Side-chain swaps in a minibinder against a Sphingomonadales Mth938-like protein

The starting design was a helical minibinder of 69 residues, and its target was an Mth938-like domain-containing protein from Sphingomonadales.

Target sequence: MALELQTGPRGVHRIDAIRGGRFVVAGEARAASILIWPGGVQDAGDTLDLDAFGPLLALDPAREILLVGTGAALRWPDQVLLDALAAKGAGVDVMTSQHAARTYNVLAGEGRLVGALLLGLGA

Starting binder: MSEEDKIRFAELIEKLIDKLDDKSIKLVAGLRAGYINPIIAKLFKGAEKIAKKLKTVDNIEKFLKELAQ

The predicted pose of the binder on its target:
Amino acid sequence: MALELQTGPRGVHRIDAIRGGRFVVAGEARAASILIWPGGVQDAGDTLDLDAFGPLLALDPAREILLVGTGAALRWPDQVLLDALAAKGAGVDVMTSQHAARTYNVLAGEGRLVGALLLGLGA
Amino acid sequence: MSEEDKIRFAELIEKLIDKLDDKSIKLVAGLRAGYINPIIAKLFKGAEKIAKKLKTVDNIEKFLKELAQ
């Protein structure tokens, strides 16, 4: 039966494109920073602190991998943040937001429990 | 892996990412997770073995440059 043969990541939120410096999710260009996981997407502020990861940390099942997208340039976060995220039991990766978006798509497309905070790329 | 090595690894990936295919990006994600949280690395088949084989950021750099060709 081929009508609804779902062998891929159907229903998985993806970053479909980066257009004009904005993340495109489900046909919608987001204004700036986002939180994204297979089950959803929401707008985020532009800070890298533990509170910013709250929605990802609240997910059940817990995320196996948290991606920290630091914007257009690599900016290593405060070690306090990284230690706090790791203490929640997730693997934590830090990269530019464009790299994080592609990595997120790959991991989410594989069915991994991944979540990402992607700081905006600027204007 | 030291914090300095983690930063160096991240900087290396930023330079090479445009040359990596999706399979290589998956492998890199597993390798990086293993250096940050070894328990999580066991969830990525192949990455734990490669990380043990390569052992240093310099060896990982050579490996990633080969993937990027």

All structures and binding effects here came from computed models of the complex, and none were measured.

The binder's first helix ran from target W76 and Q79 toward M95, T96 and H99. Its second helix lay against the target helix bearing R102, T103, V106, L107 and E110, then reached the strand at V92 to V94. Its third helix and the following loop met target E64, I65 and R112. Each candidate was made by swapping binder residues in the running best, which was initially this design.

Candidate 1. E14->P replaced a first-helix glutamate that lay against target M95 and hydrogen-bonded to T96 and H99. In comparison to the running best, this binder showed a loss of predicted affinity. The model could not place it reliably on the target. Proline lacks the backbone NH that a helix uses for hydrogen bonding, so distortion of the helix was a likely cause.

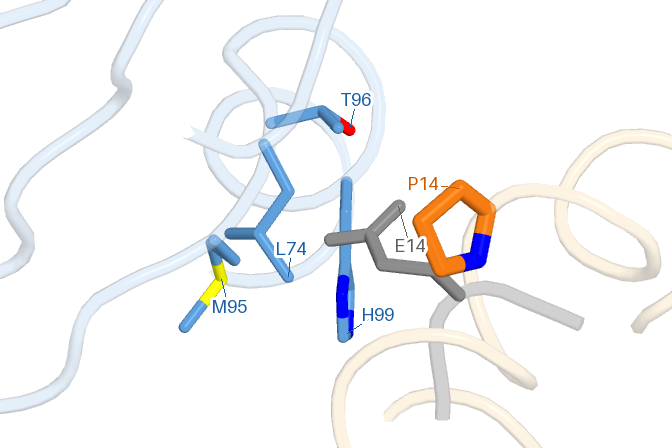
E14->P, with the old side chain in gray, the new one in orange, and target L74, M95, T96 and H99 in blue. Here and below, any dashes link polar atoms that lie close in one sampled model; the text goes by what most predictions agree on, which may be fewer bonds.

Candidate 2. L20->K changed a loop residue between the first two helices, whose backbone hydrogen-bonded to target R102. The predicted effect on binding was negative, and no dependable pose emerged. Lysine could offer the same backbone bond, so that contact did not explain the result. The leucine may have helped hold the binder's own loop in shape.

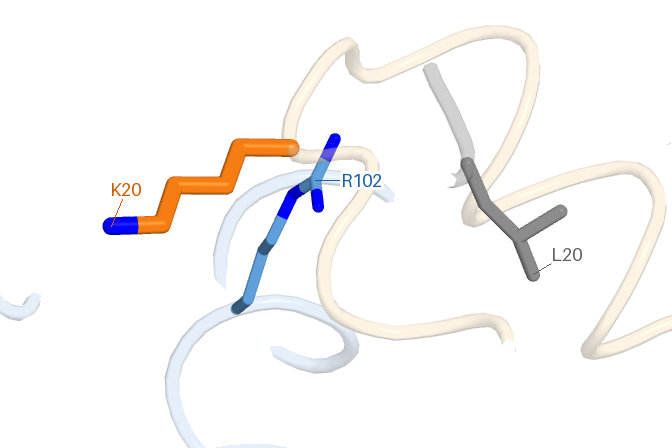
L20->K near target R102, with the variant laid onto the earlier design's pose.

Candidate 3. I25->A shortened a second-helix residue nestled among target R102, T103 and V106. When it was introduced into the running best, modelled binding declined, and the binder's placement became uncertain. Alanine was probably too small to fill the space against the target helix, giving up the nonpolar surface that isoleucine had buried.

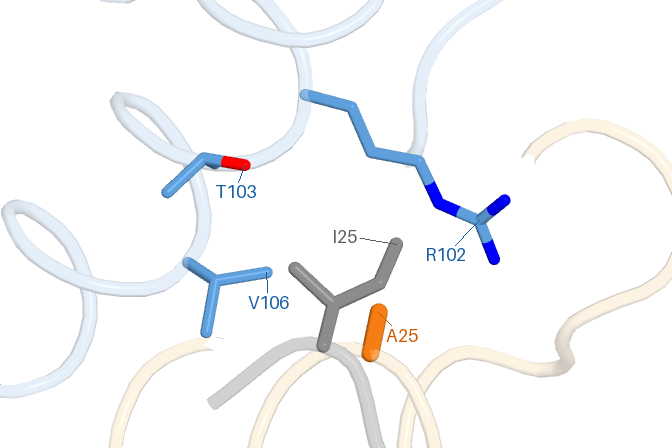
I25->A beside target R102, T103 and V106.

Candidate 4. I25->E/A29->V changed the same isoleucine along with the alanine one turn on, which touched target L107. In the computational screen, the pair was predicted to weaken binding. No trustworthy pose was available to inspect. Burying a carboxylate at position 25 could have been costly, and branched valine could have crowded position 29, but the two effects could not be separated.

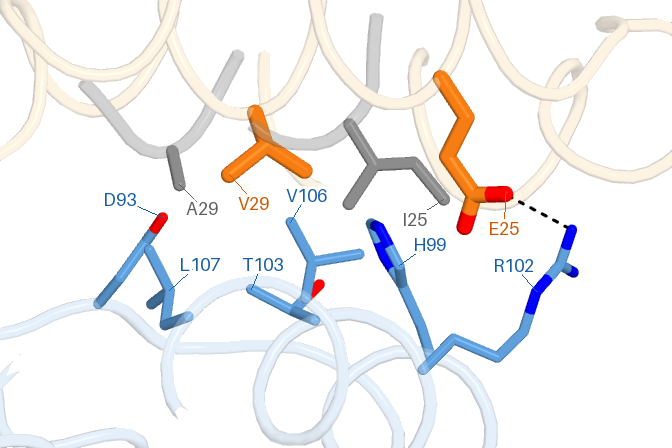
I25->E/A29->V with target D93, H99, R102, T103, V106 and L107.

Candidate 5. E14->S put a short polar residue in place of the glutamate that met target M95, T96 and H99. Predicted affinity held, and the starting design remained the running best. Serine only grazed T96, while binder A10 moved from target W76 to L74 and binder A29 lost touch with L107. The glutamate's hydrogen bonds thus seemed dispensable, perhaps because they barely repaid the cost of stripping water from it. This also pointed to the backbone as the trouble with proline.

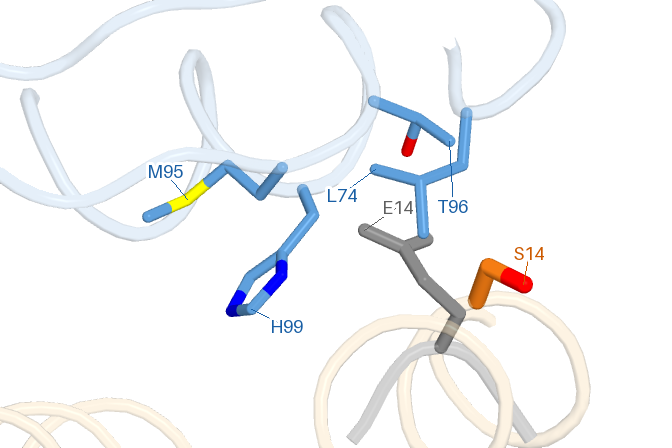
E14->S beside target L74, M95, T96 and H99.

Candidate 6. I25->Q/I36->M/I40->L replaced the isoleucines that rested on the target helix around T103, on V92 and on E64, respectively. Computed binding after these swaps was weaker, with no well-defined pose. A polar side chain at position 25 was a plausible culprit, given that site's sensitivity to alanine, although either of the other swaps could have contributed.

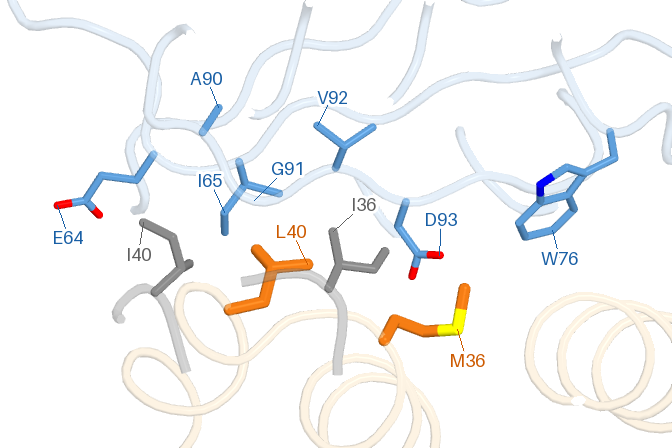
I36->M/I40->L with target E64, I65, W76 and A90 through D93.

Candidate 7. K26->M replaced a second-helix lysine that formed a salt bridge with target E110. Compared with the running best, the binder carrying it showed a gain in predicted affinity, and the swap was carried forward. Methionine lay across target V106, L107 and E110, and binder A33 picked up a contact with I65. An exposed salt bridge competes with water and is often worth little, so covering the neighboring nonpolar patch may have been the better trade.

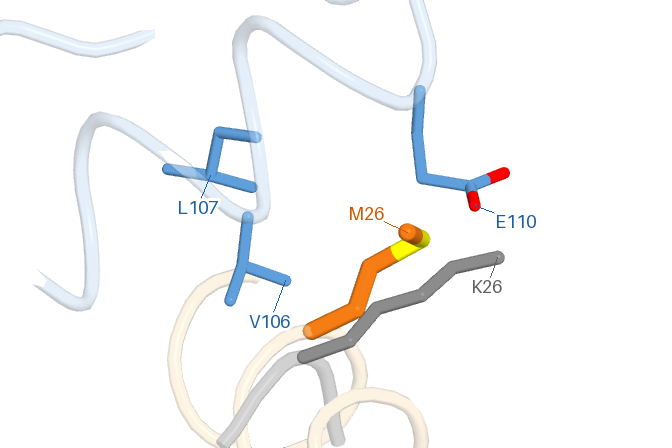
K26->M beside target V106, L107 and E110.

Candidate 8. D21->M/A29->S altered a loop aspartate that brushed target R102 and the alanine against L107. The effect on predicted binding was strongly negative, and the model settled on no convincing arrangement. Serine may have brought a hydroxyl into a snug nonpolar spot, or losing the aspartate may have destabilized the start of the second helix. Neither swap was tried alone.

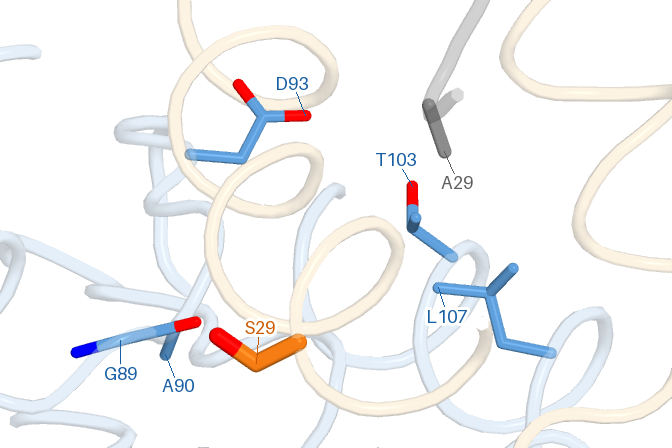
A29->S with target G89, A90, D93, T103 and L107, the variant overlaid on the earlier design's pose.

Candidate 9. E11->Q/A29->L changed a first-helix glutamate at the edge of target L74 and, again, the alanine against L107. With these in the running best, modelled binding declined. Q11 stayed peripheral, whereas L29 reached target D93, T103 and L107, and binder I40 gained G91. However, binder E14, I25 and A33 lost their respective contacts with M95, V106 and I65. The leucine probably acted as a wedge, touching more of the target while lifting its neighbors away, though a contribution from Q11 was not excluded.

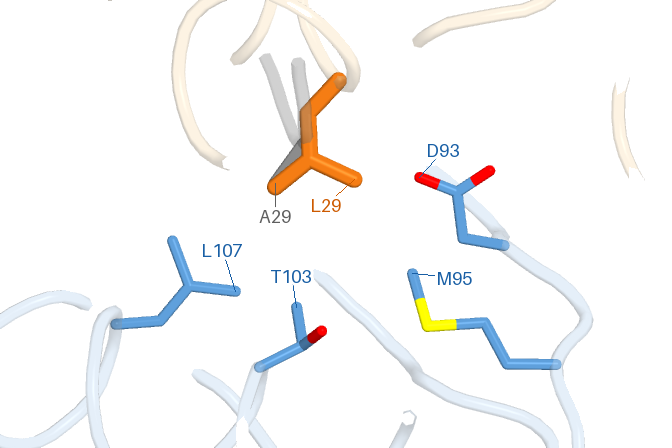
A29->L among target D93, M95, T103 and L107.

Candidate 10. A10->S added a hydroxyl to a first-helix alanine resting on target W76. The swap was predicted to weaken binding greatly. Serine kept the W76 contact and added a hydrogen bond to the V94 backbone, but binder A33 lost I65 and G91, and binder F44 lost R112. The new bond may have failed to repay the burial of a polar group, or it may have nudged the binder out of its fit elsewhere.

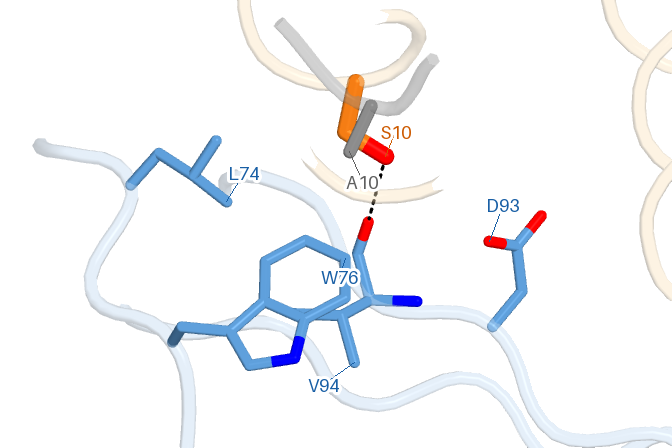
A10->S with target L74, W76, D93 and V94.

Candidate 11. D22->E/I25->W/I36->M all fell in the second helix. D22 had formed a salt bridge with target R102 and touched V106, I25 had sat among R102, T103 and V106, and I36 had met A86 and V92. As a result of these swaps, predicted affinity decreased sharply. The pose was too uncertain to read contacts from. Tryptophan could well have overfilled the site at position 25, but the other swaps remained suspects too.

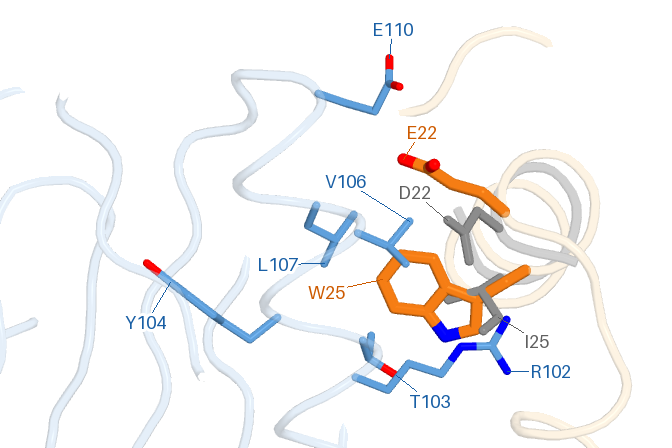
D22->E/I25->W superimposed on the earlier design's pose, with target R102, T103, Y104, V106, L107 and E110.

Candidate 12. L43->K replaced a third-helix leucine that lay against target E64 and hydrogen-bonded through its backbone to R112. Predicted binding after the swap was much stronger, and K43 joined M26 in the running best. Lysine preserved both interactions and added a salt bridge to E64. Its methylene chain apparently did the leucine's packing job, while its amine gave the nearby acid a partner.

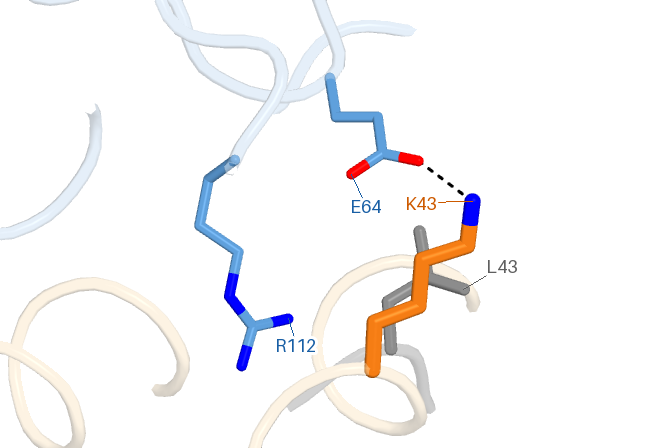
L43->K beside target E64 and R112.

Candidate 13. E14->Q/D18->E/D22->E changed the glutamate bonded to target T96 and H99, a first-helix aspartate skimming H99 and R102, and the aspartate paired with R102. Relative to the running best, this binder showed a large loss of computed affinity. Q14 kept only its packing against H99, and E18 remained marginal. E22 still touched V106, but it lost the salt bridge and sat near the like charge of target E110. Since serine had been tolerated at position 14, the misplaced charge at 22 seemed the likelier cause, although it was not isolated.

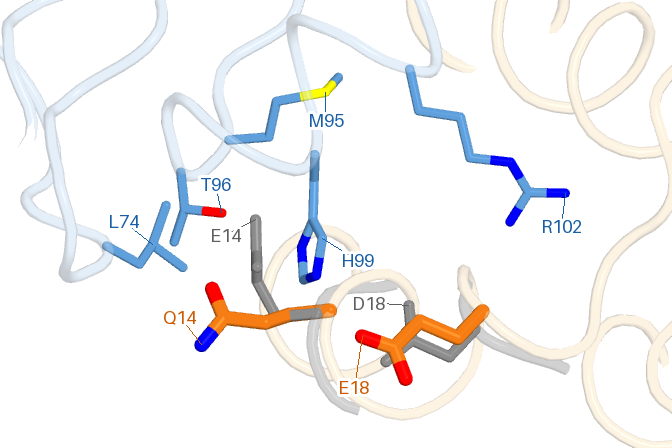
E14->Q/D18->E with target L74, M95, T96, H99 and R102.

Candidate 14. A33->E/K43->M replaced the lysine paired with target E64 and a second-helix alanine that touched I65 and G91 and bonded through its backbone to D93. The modelled effect on binding was strongly negative. The binder shifted, leaving E33 without a stable partner and M43 against target L107. Its first helix let go of W76 and made new contacts with L74, Q98 and H99. Losing the salt bridge probably hurt, and a larger, acidic residue near target D93 may have added to the displacement.

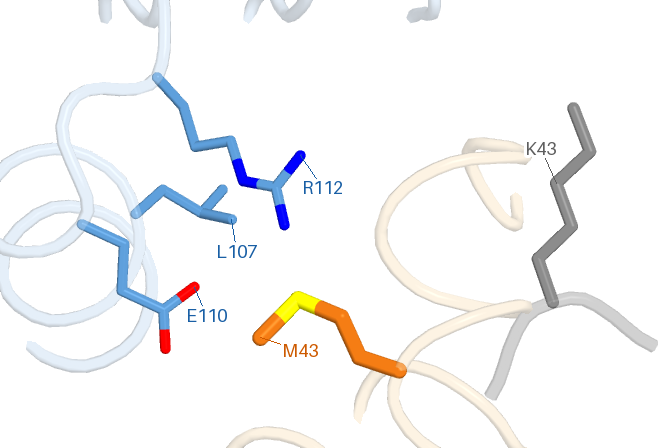
K43->M with target L107, E110 and R112, the old binder laid onto the new pose.

Candidate 15. I13->R/E66->K changed residues in the first and fifth helices, neither of which consistently touched the target. When they were introduced, predicted binding improved, and both were kept. R13 formed a salt bridge with target D93 and a hydrogen bond to the V94 backbone, while K66 stayed out of the interface. Binder R32 gave up its own bond to V94, K6 left W76, and M26 left V106. The contacts suggested that R13 was responsible, but an indirect effect of K66 could not be ruled out.

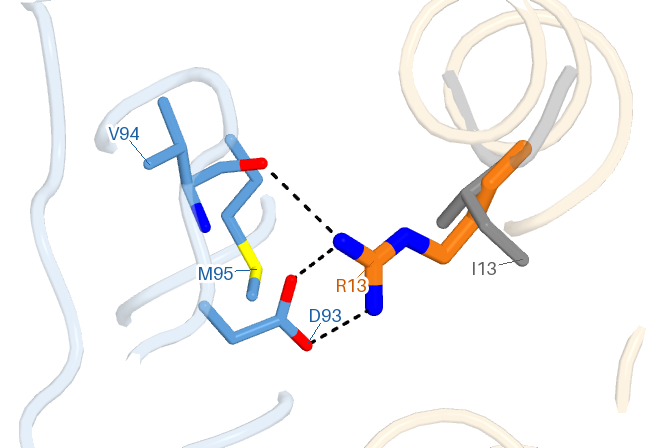
I13->R beside target D93, V94 and M95.

Candidate 16. E3->D/I17->F/D21->S altered the first helix and the loop after it. E3 had touched target Q79, I17 had rested on H99 with a backbone hydrogen bond to R102, and D21 had brushed R102. The combination was predicted to strengthen binding and became the running best. F17 lay against both H99 and R102 without that backbone bond, D3 and S21 made only glancing contact, and binder E14 gained target L74. An aromatic ring suits the flat groups of histidine and arginine, which offered a plausible explanation, though F17 was never tested alone.

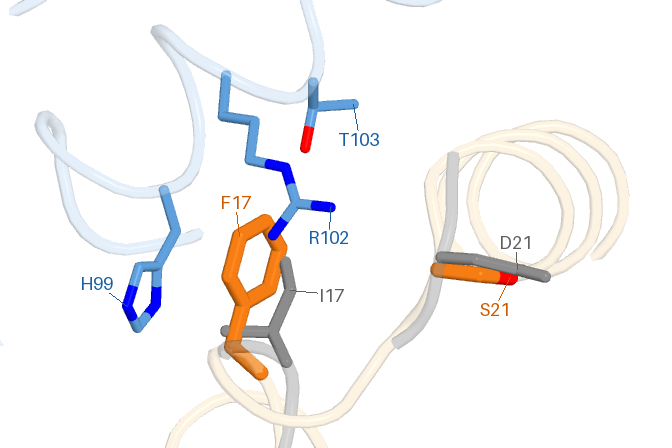
I17->F/D21->S with target H99, R102 and T103.

Candidate 17. M26->I replaced the methionine, which by then touched only target E110. Computed affinity held, so methionine stayed. Isoleucine reached V106, L107 and E110, while binder I40 lost its contact with I65. The gain and the loss may have offset each other, and either nonpolar side chain seemed acceptable here.

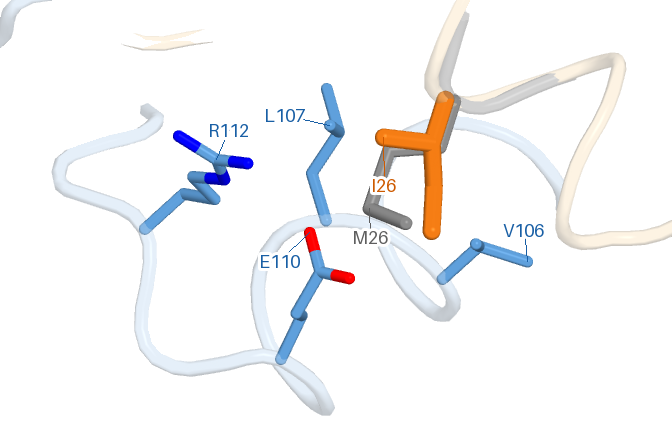
M26->I with target V106, L107, E110 and R112.

The best design overall was candidate 16, which carried E3->D/I13->R/I17->F/D21->S/K26->M/L43->K/E66->K. It was predicted to bind far better than the starting design, and its interface was modelled with confidence.

Final binder: MSDEDKIRFAELREKLFDKLSDKSIMLVAGLRAGYINPIIAKKFKGAEKIAKKLKTVDNIEKFLKKLAQ

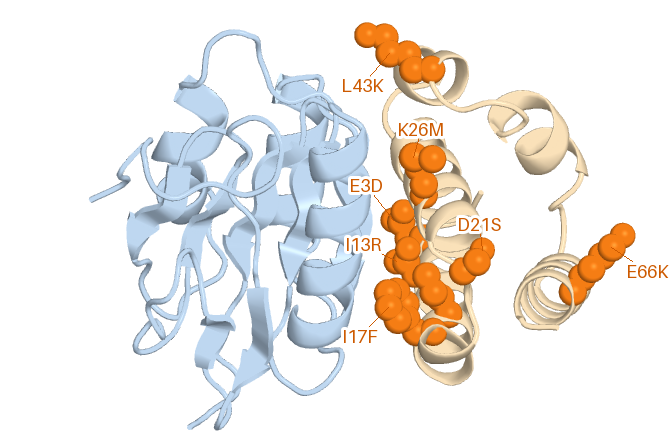
The whole final complex, with the target in pale blue, the binder in pale orange, and side chains that differ from the start as orange spheres.

For this target, the predictions favored a closely fitted nonpolar surface bordered by matching charges. Binder I7 and A10 covered target W76, I25 and A29 fitted the helix from R102 to L107, and A33, I36, I40 and F44 covered the region around I65 and V92. Position 25 did best as isoleucine, position 26 as methionine or isoleucine, and positions 10, 29 and 33 as alanine, although the evidence at 29 and 33 came from combined swaps. Among the charges, lysine at 43 opposite target E64 had the clearest support. The favored design also placed D22 against target R102, R13 and R32 against D93, and aromatic F17 against H99 and R102, though none of these was tested separately.

The predictions argued against proline within the first helix, lysine at loop position 20, a hydroxyl at 10 and a shrunken side chain at 25. More tentatively, they disfavored polar or bulky residues at 25, 29 and 33, and a longer acid at 22 that approached target E110. Added hydrogen bonds or contacts did not by themselves raise predicted affinity, so the models favored side chains that complemented the target while letting the binder stay closely seated.